Mutations in a nanobody designed against catechol O-methyltransferase

The target was catechol O-methyltransferase from Neobatrachia.

Target sequence: MGGEKEKRILEFVKQNAVRGDPQSVVDHIDKYCSQKEWAMHVGDEKGLILDKVLKETDPSLVLELGTYCGYSAVRIARLLKPNVRLITIEMNPNNAAVAREMIEFAGLKDKVYSI

Starting nanobody (VHH), numbered sequentially along the chain: EVQLVESGGGVVQPGGSLRLSCVASRITISNNIMAWYRQTPGNQRDWLATIRSDGSTNYADSVKGRFTVSRDNAKNTVYLQMNSLRPEDTALYYCRDSKYDYWGQGTLVTVSS

Predicted structure:
């Protein structure tokens, strides 16, 4: 039931984005959601605000509740300093599986700790 | 106009080596994330390797240990060193610039006895 949209987003990213480039992943998720499916995600407007807050606060640890397809996890983790981790929690196993693969595709496996 | 030009392809026997080059014109790629792909007829392009601005790299499992991506910023060039080539490595090889999303036209590698 859940996770079908998230899986389609992941497949679009795998086909079109540059593996190992978190910004390419963010950009292609934004592109897919604006062009093919209106999806509830942070989006580029809210993402820019999040980017600004992360840069200004310069956190030593970040926690995210709800991972979905992994968009915000990739967006956050790409801006964290090398030794800083993001902890992300997803209760839906289908979403968790998609997000894990999205984060790995972006090259951020070592920066994101999934629960 | 902006171009990425791959070269260095050719015919080589199994177990052989080739070094591919990707030279950029009209843009500087020295700090860009760059990637190599390959494509066989009727199939999607397969990602092979990425080199990031800090020099760190990632590889597809199918080429890990055999292929090495590298960069020469003074020459505005990215390389793919291909060792221990196999017949299944026969493909058209492309480089891709992630920042501007440009693709080269490809260079053909044929691994055949």
């Amino acid at each position: 039931m859940g996770g079908e949209k998230e899986k389609r987003i992941l497949e679009f990213v795998k086909q079109n984005a540059v593996r190992g480039d978190p910004q390419s992943v963010v950009d292609h998720i934004d592109k897919y959601c604006s062009q093919k499916e209106w999806a509830m995600h942070v989006g580029d407007e809210k993402g820019l605000i999040l980017d600004k807050v992360l840069k200004e606060t310069d956190p030593s640890l970040v926690l995210e509740l709800g991972t979905y397809c992994g968009y915000s996890a990739v967006r956050i983790a790409r801006l964290l300093k090398p030794n800083v981790r993001l902890i992300t929690i997803e209760m839906n196993p289908n979403n968790a599986a998609v997000a894990r693969e999205m984060i790995e595709f972006a090259g951020l496996k070592d920066k994101v700790y999934s629960i | 106009e902006v171009q990425l030009v791959e070269s260095g392809g050719g015919v080589v026997q199994p177990g052989g080596s080739l070094r591919l080059s990707c030279v950029a014109s009209r843009i500087t790629i020295s700090n860009n994330i760059m990637a190599w792909y390959r494509q066989t007829p009727g199939n999607q392009r397969d990602w092979l390797a990425t080199i990031r601005s800090d020099g760190s790299t990632n590889y597809a499992d199918s080429v890990k240990g055999r292929f090495t991506v590298s960069r020469d910023n003074a020459k505005n060039t990215v390389y793919l060193q291909m060792n221990s080539l196999r017949p299944e490595d026969t493909a058209l090889y492309y480089c891709r610039d992630s920042k501007y999303d440009y693709w080269g036209q490809g260079t053909l590698v044929t691994v055949s006895s």

All structures and effects on binding were predicted from computer-built interfaces, and none was measured.

1. The mutation I33T, in the nanobody's CDR1, greatly improved predicted binding over the starting design. Isoleucine had rested against the target's D21, and threonine did the same, so the contacts alone did not explain the gain. Threonine keeps the branched shape but is smaller and carries a hydroxyl, which may make it a better neighbour for a charged carboxylate. This variant became the reference, the design on which further mutations were made and against which they were judged.

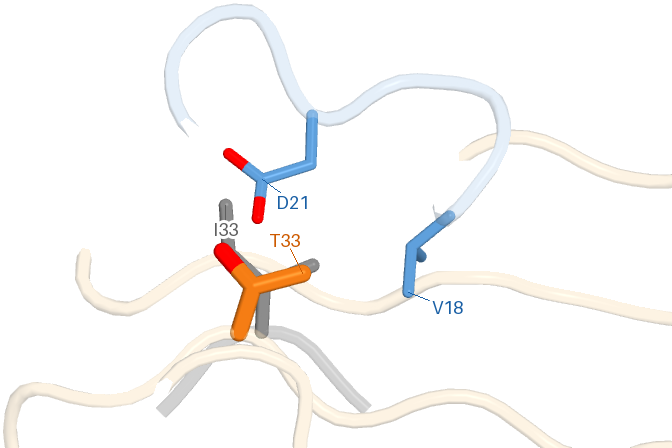
I33T beside target V18 and D21, with the old side chain in gray, the new one in orange and the target's residues in blue. In every panel, a dashed line is a polar contact in that particular model; the description keeps to bonds found in a majority of the models.

2. With S98K in CDR3, the design came out far behind the reference in the prediction. Serine had lain against target V18 and formed a hydrogen bond with D21, whereas the lysine variant could not be placed on the target with confidence. Although lysine can pair with aspartate, its long chain probably could not reproduce the close fit of serine. S98 was kept.

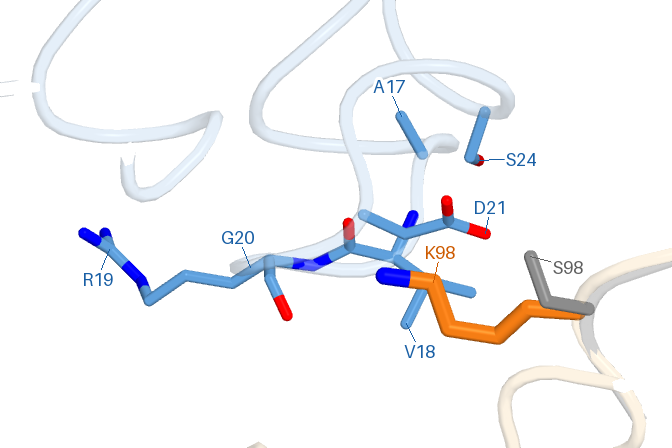
S98K laid onto the reference pose, with target A17, V18, R19, G20, D21 and S24.

3. S98P sharply reduced predicted binding. No reliable pose emerged to show what became of the serine's contacts with target V18 and D21. Proline has neither a hydroxyl nor a backbone NH to donate a hydrogen bond, and its ring restricts the backbone, so it may have both removed the bond to D21 and distorted CDR3. The mutation was discarded.

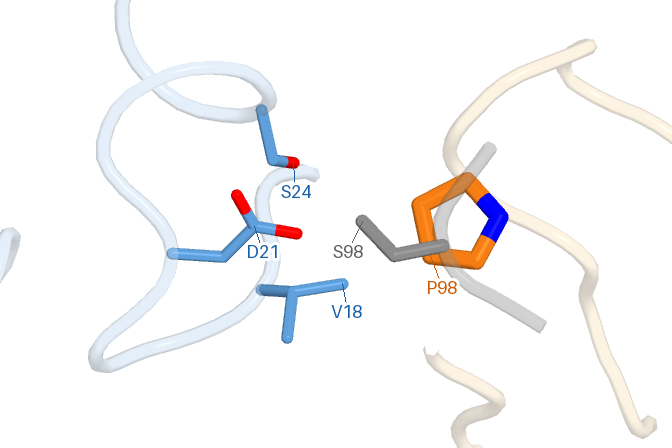
S98P with target V18, D21 and S24.

4. The CDR1 mutation A35V came out behind in the prediction. Alanine had only grazed target V18, while valine packed against it. Closer contact between hydrophobic groups is often useful, but here the added bulk may have crowded a residue already in contact with the nanobody's R96 and S98. The reference retained alanine.

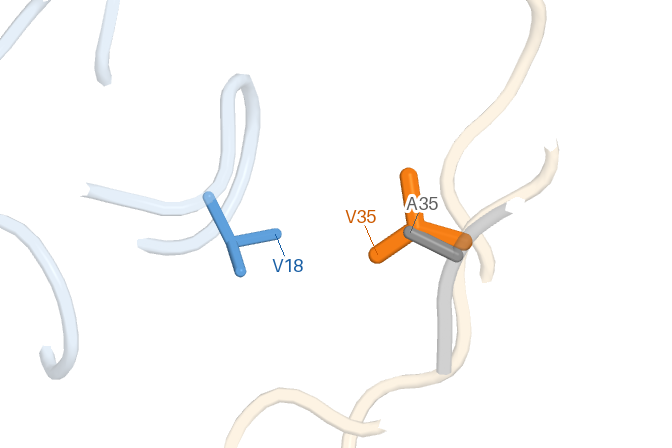
A35V next to target V18.

5. Predicted binding fell steeply with S98N. The reference's serine touched target V18 and hydrogen-bonded to D21, but the modelling found no convincing arrangement for the asparagine variant. An amide can also donate hydrogen bonds, so polarity alone seemed insufficient; the size of the side chain and the position of its donor probably mattered too. Serine stayed.

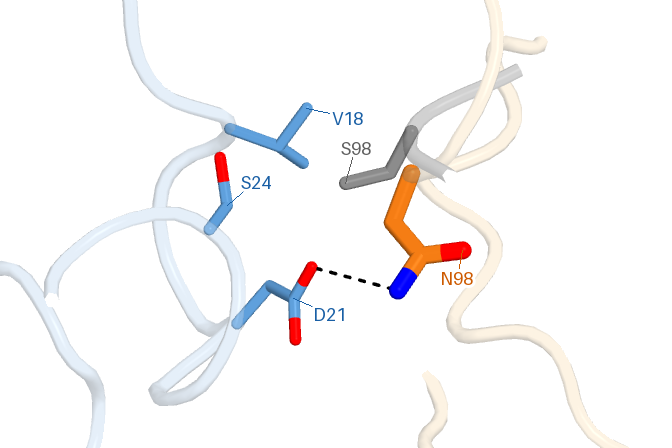
S98N shown with target V18, D21 and S24.

6. N58S, in CDR2, left predicted binding essentially unchanged. Asparagine had made only marginal contact with target G20, and serine had no consistent contact with the target. The asparagine therefore appeared to contribute little that shortening it could take away. With no advantage to offer, the mutation was not carried forward.

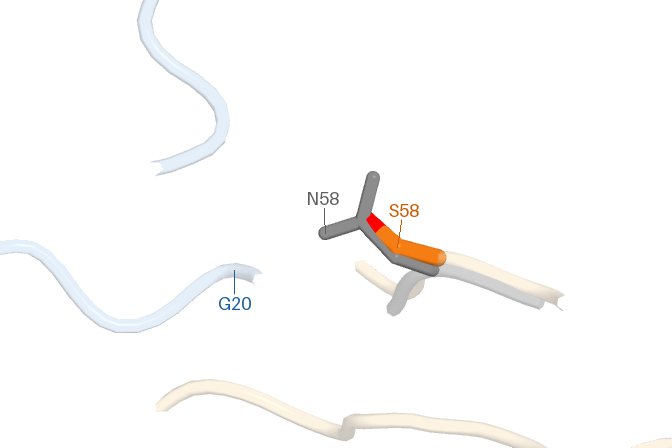
N58S near target G20.

7. In this round, R52N in CDR2 put the design far behind in the prediction. Arginine had formed a hydrogen bond with the backbone of target G20; with asparagine, the nanobody's position on the target was uncertain. Arginine carries several hydrogen-bond donors at the end of a long, flexible chain, and the much shorter asparagine presumably lacked the reach to replace it. R52 was retained.

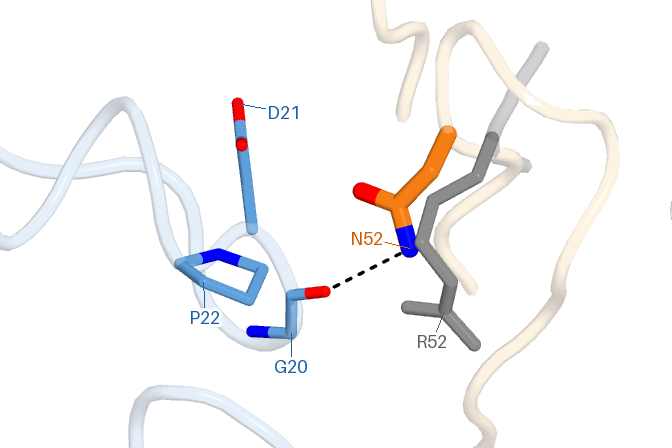
R52N with target G20, D21 and P22.

8. S98G caused a large reduction in predicted binding. It removed the side chain from a residue that had met target V18 and D21, and no dependable model of the complex resulted. Excess bulk could not explain a loss with glycine. A need for serine's precisely placed hydroxyl fitted this and the earlier replacements better, although extra flexibility in CDR3 may also have contributed. The reference stood.

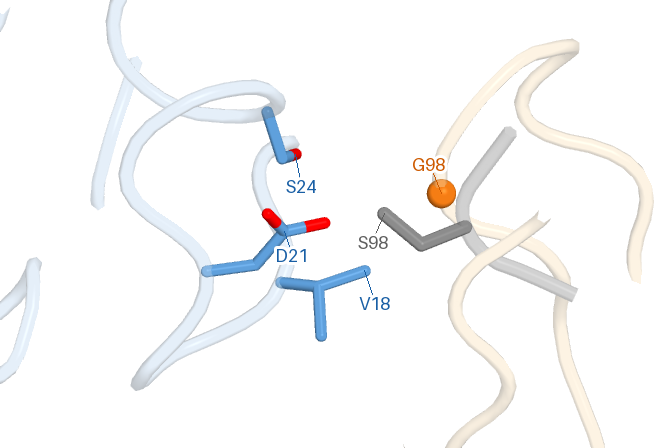
S98G alongside target V18, D21 and S24.

9. The T33K variant, altered in CDR1, trailed the reference by a wide margin in the prediction. Threonine had sat against target D21, whereas lysine left the complex without a well-defined pose. The prospect of a salt bridge was evidently not enough. Taken with the first round, this suggested that the position suited a compact polar residue better than a larger one, whether hydrophobic or positively charged. T33 remained.

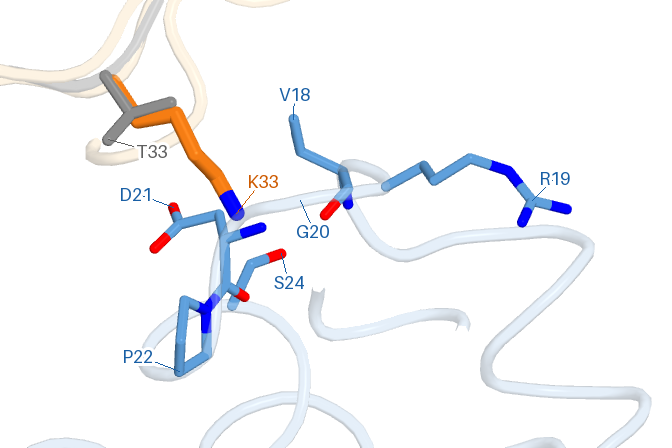
T33K superimposed on the reference pose, with target V18, R19, G20, D21, P22 and S24.

10. R96K, in CDR3, reduced predicted binding. Arginine had hydrogen-bonded to the backbone of target N16 and leaned on V18. Lysine preserved the charge and the V18 contact but lost the backbone bond. Elsewhere, new hydrogen bonds joined nanobody S98 to target S24 and nanobody D101 to target H28. These apparently did not make up for what arginine's longer reach and broad guanidinium group had provided, and the mutation was dropped.

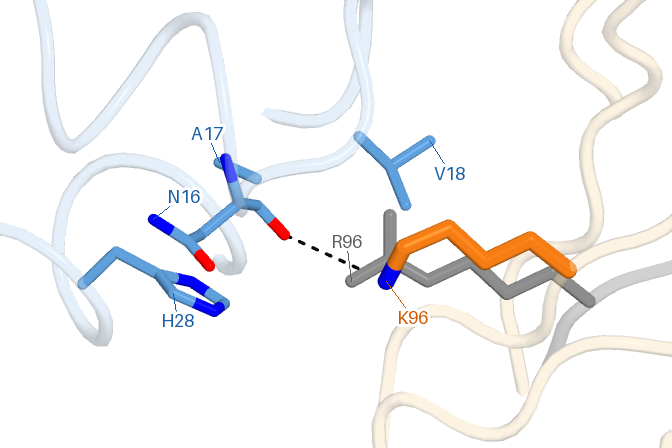
R96K with target N16, A17, V18 and H28.

11. After the CDR2 mutation T50Y, predicted binding was greatly reduced. Threonine had made a hydrogen bond to the backbone of target R19, and the tyrosine variant yielded no trustworthy pose. Both residues have a hydroxyl, but tyrosine holds it at the far end of a bulky ring, probably a poor match for a position so close to the target's main chain. Threonine was kept.

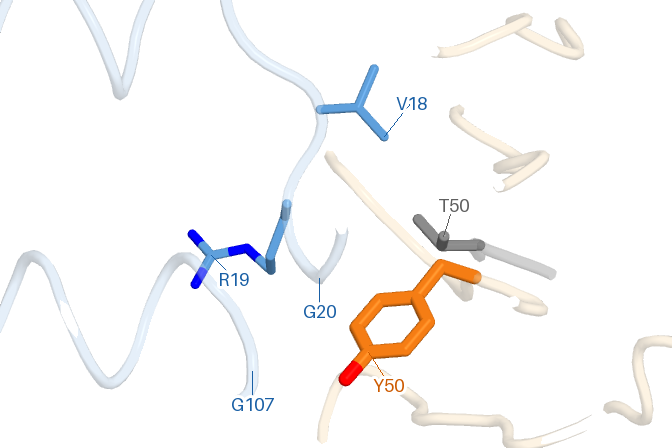
T50Y with target V18, R19, G20 and G107.

12. T50P came out far behind in the prediction. Where threonine had bonded to the backbone of target R19, no contacts could be assigned with confidence for proline. Its ring is compact but offers no hydroxyl, and it may also have disturbed the strand leading into the CDR2 loop. The reference was unchanged.

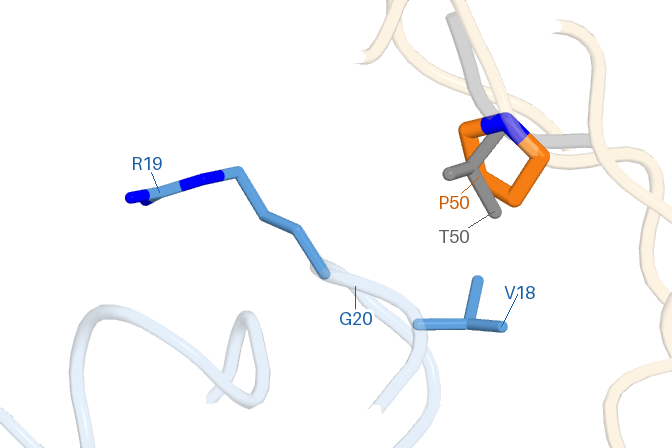
T50P beside target V18, R19 and G20.

13. With N58F in CDR2, the design came out ahead in the prediction. Asparagine had scarcely reached target G20, whereas phenylalanine packed against both G20 and G107. Glycines leave their backbone exposed, offering a surface on which a flat ring can lie. The nanobody's R52 also gained contact with target P22 and hydrogen bonds to the backbone of A106 and G107. The benefit may thus have come from both the ring's own packing, which serine had not supplied, and a better-positioned arginine. This variant, carrying I33T and N58F, became the reference.

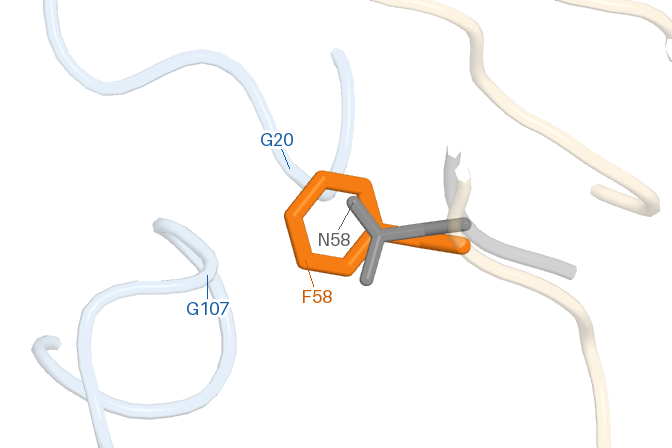
N58F with target G20 and G107.

14. S98D, in CDR3, strongly reduced predicted binding relative to the new reference. Serine had still been touching target V18 and hydrogen-bonding to D21, but the aspartate variant could not be positioned reliably. Like the other replacements here, it removed the small hydroxyl side chain. It would also have brought a negative charge close to D21, probably adding repulsion. S98 was retained.

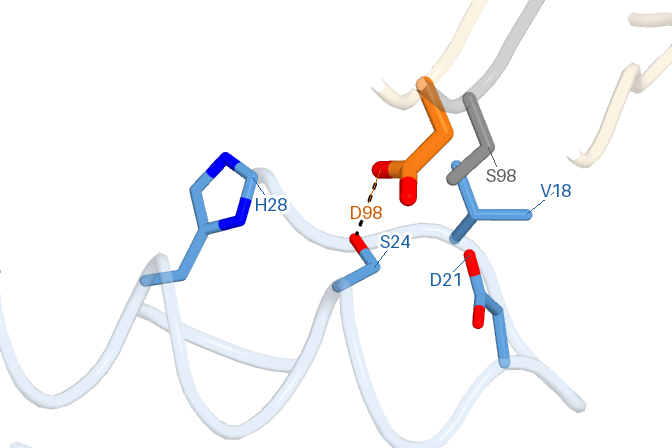
S98D with target V18, D21, S24 and H28.

15. The prediction placed the CDR2 variant R52V far behind the reference. Arginine had been lying against target P22 while bonding to the backbone of G20, A106 and G107, linking two stretches distant in sequence. The valine variant gave no clear binding mode. As with asparagine, a short side chain probably could not span this site, and valine's has no hydrogen-bond donor either. Arginine stayed.

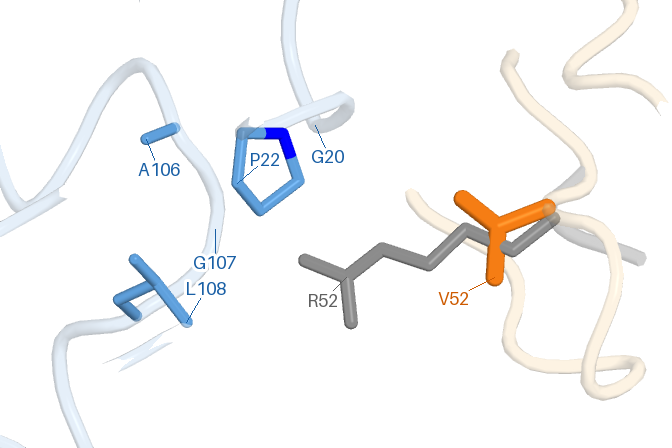
R52V laid onto the reference pose, with target G20, P22, A106, G107 and L108.

16. T50L, in CDR2, brought a large drop in predicted binding. In the reference, threonine hydrogen-bonded to the backbone of target R19 and also rested on G20; with leucine, the placement of the nanobody was in doubt. Together with the tyrosine and proline results, this pointed to a need for a hydroxyl on a short side chain, which hydrophobic bulk could not meet. The mutation was not adopted.

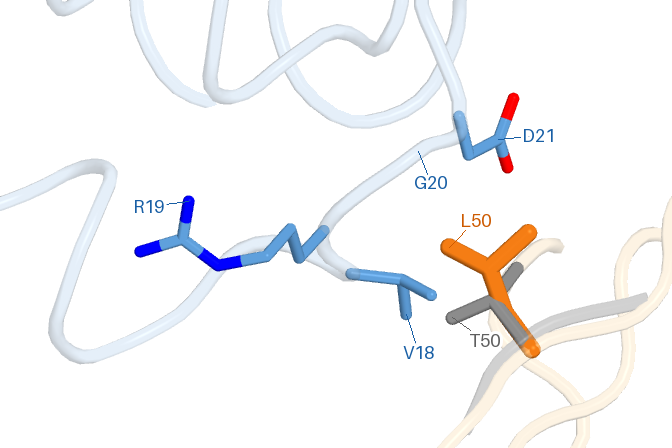
T50L overlaid on the reference pose, with target V18, R19, G20 and D21.

The best design overall was that of round 13, which combined I33T and N58F. It came out far ahead of the starting nanobody in the prediction, and its interface was modelled with moderate confidence.

Final sequence: EVQLVESGGGVVQPGGSLRLSCVASRITISNNTMAWYRQTPGNQRDWLATIRSDGSTFYADSVKGRFTVSRDNAKNTVYLQMNSLRPEDTALYYCRDSKYDYWGQGTLVTVSS

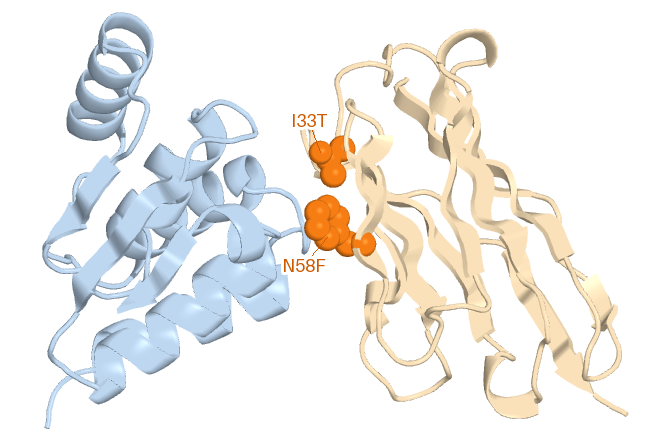
The whole final complex, with the target in pale blue, the nanobody in pale orange and the side chains changed by I33T and N58F as orange spheres.

Against this target, the predictions favored a binder that recognized exposed backbone from N16 to G20 and at A106 and G107, while fitting closely around V18 and D21. On the nanobody, the backbone hydrogen bonds came from a short hydroxyl-bearing residue, T50, and two long arginines, R52 and R96. Small, uncharged polar residues were preferred beside target D21: threonine at position 33 and serine at 98. Aromatic packing completed the interface, with F58 over target G20 and G107, and the framework residue W47, which was never varied, against target R19.

The predictions disfavored lysine at 33 or 98 despite the nearby negative charge, the bulkier valine at 35, and shorter replacements for either arginine, even one that kept the charge. Every substitution tried at T50, R52 and S98 carried a large predicted cost. What they favored was preserving these hydrogen-bonding residues and fitting their neighbours to the target, with a compact polar side chain beside the aspartate and a flat ring over the glycines.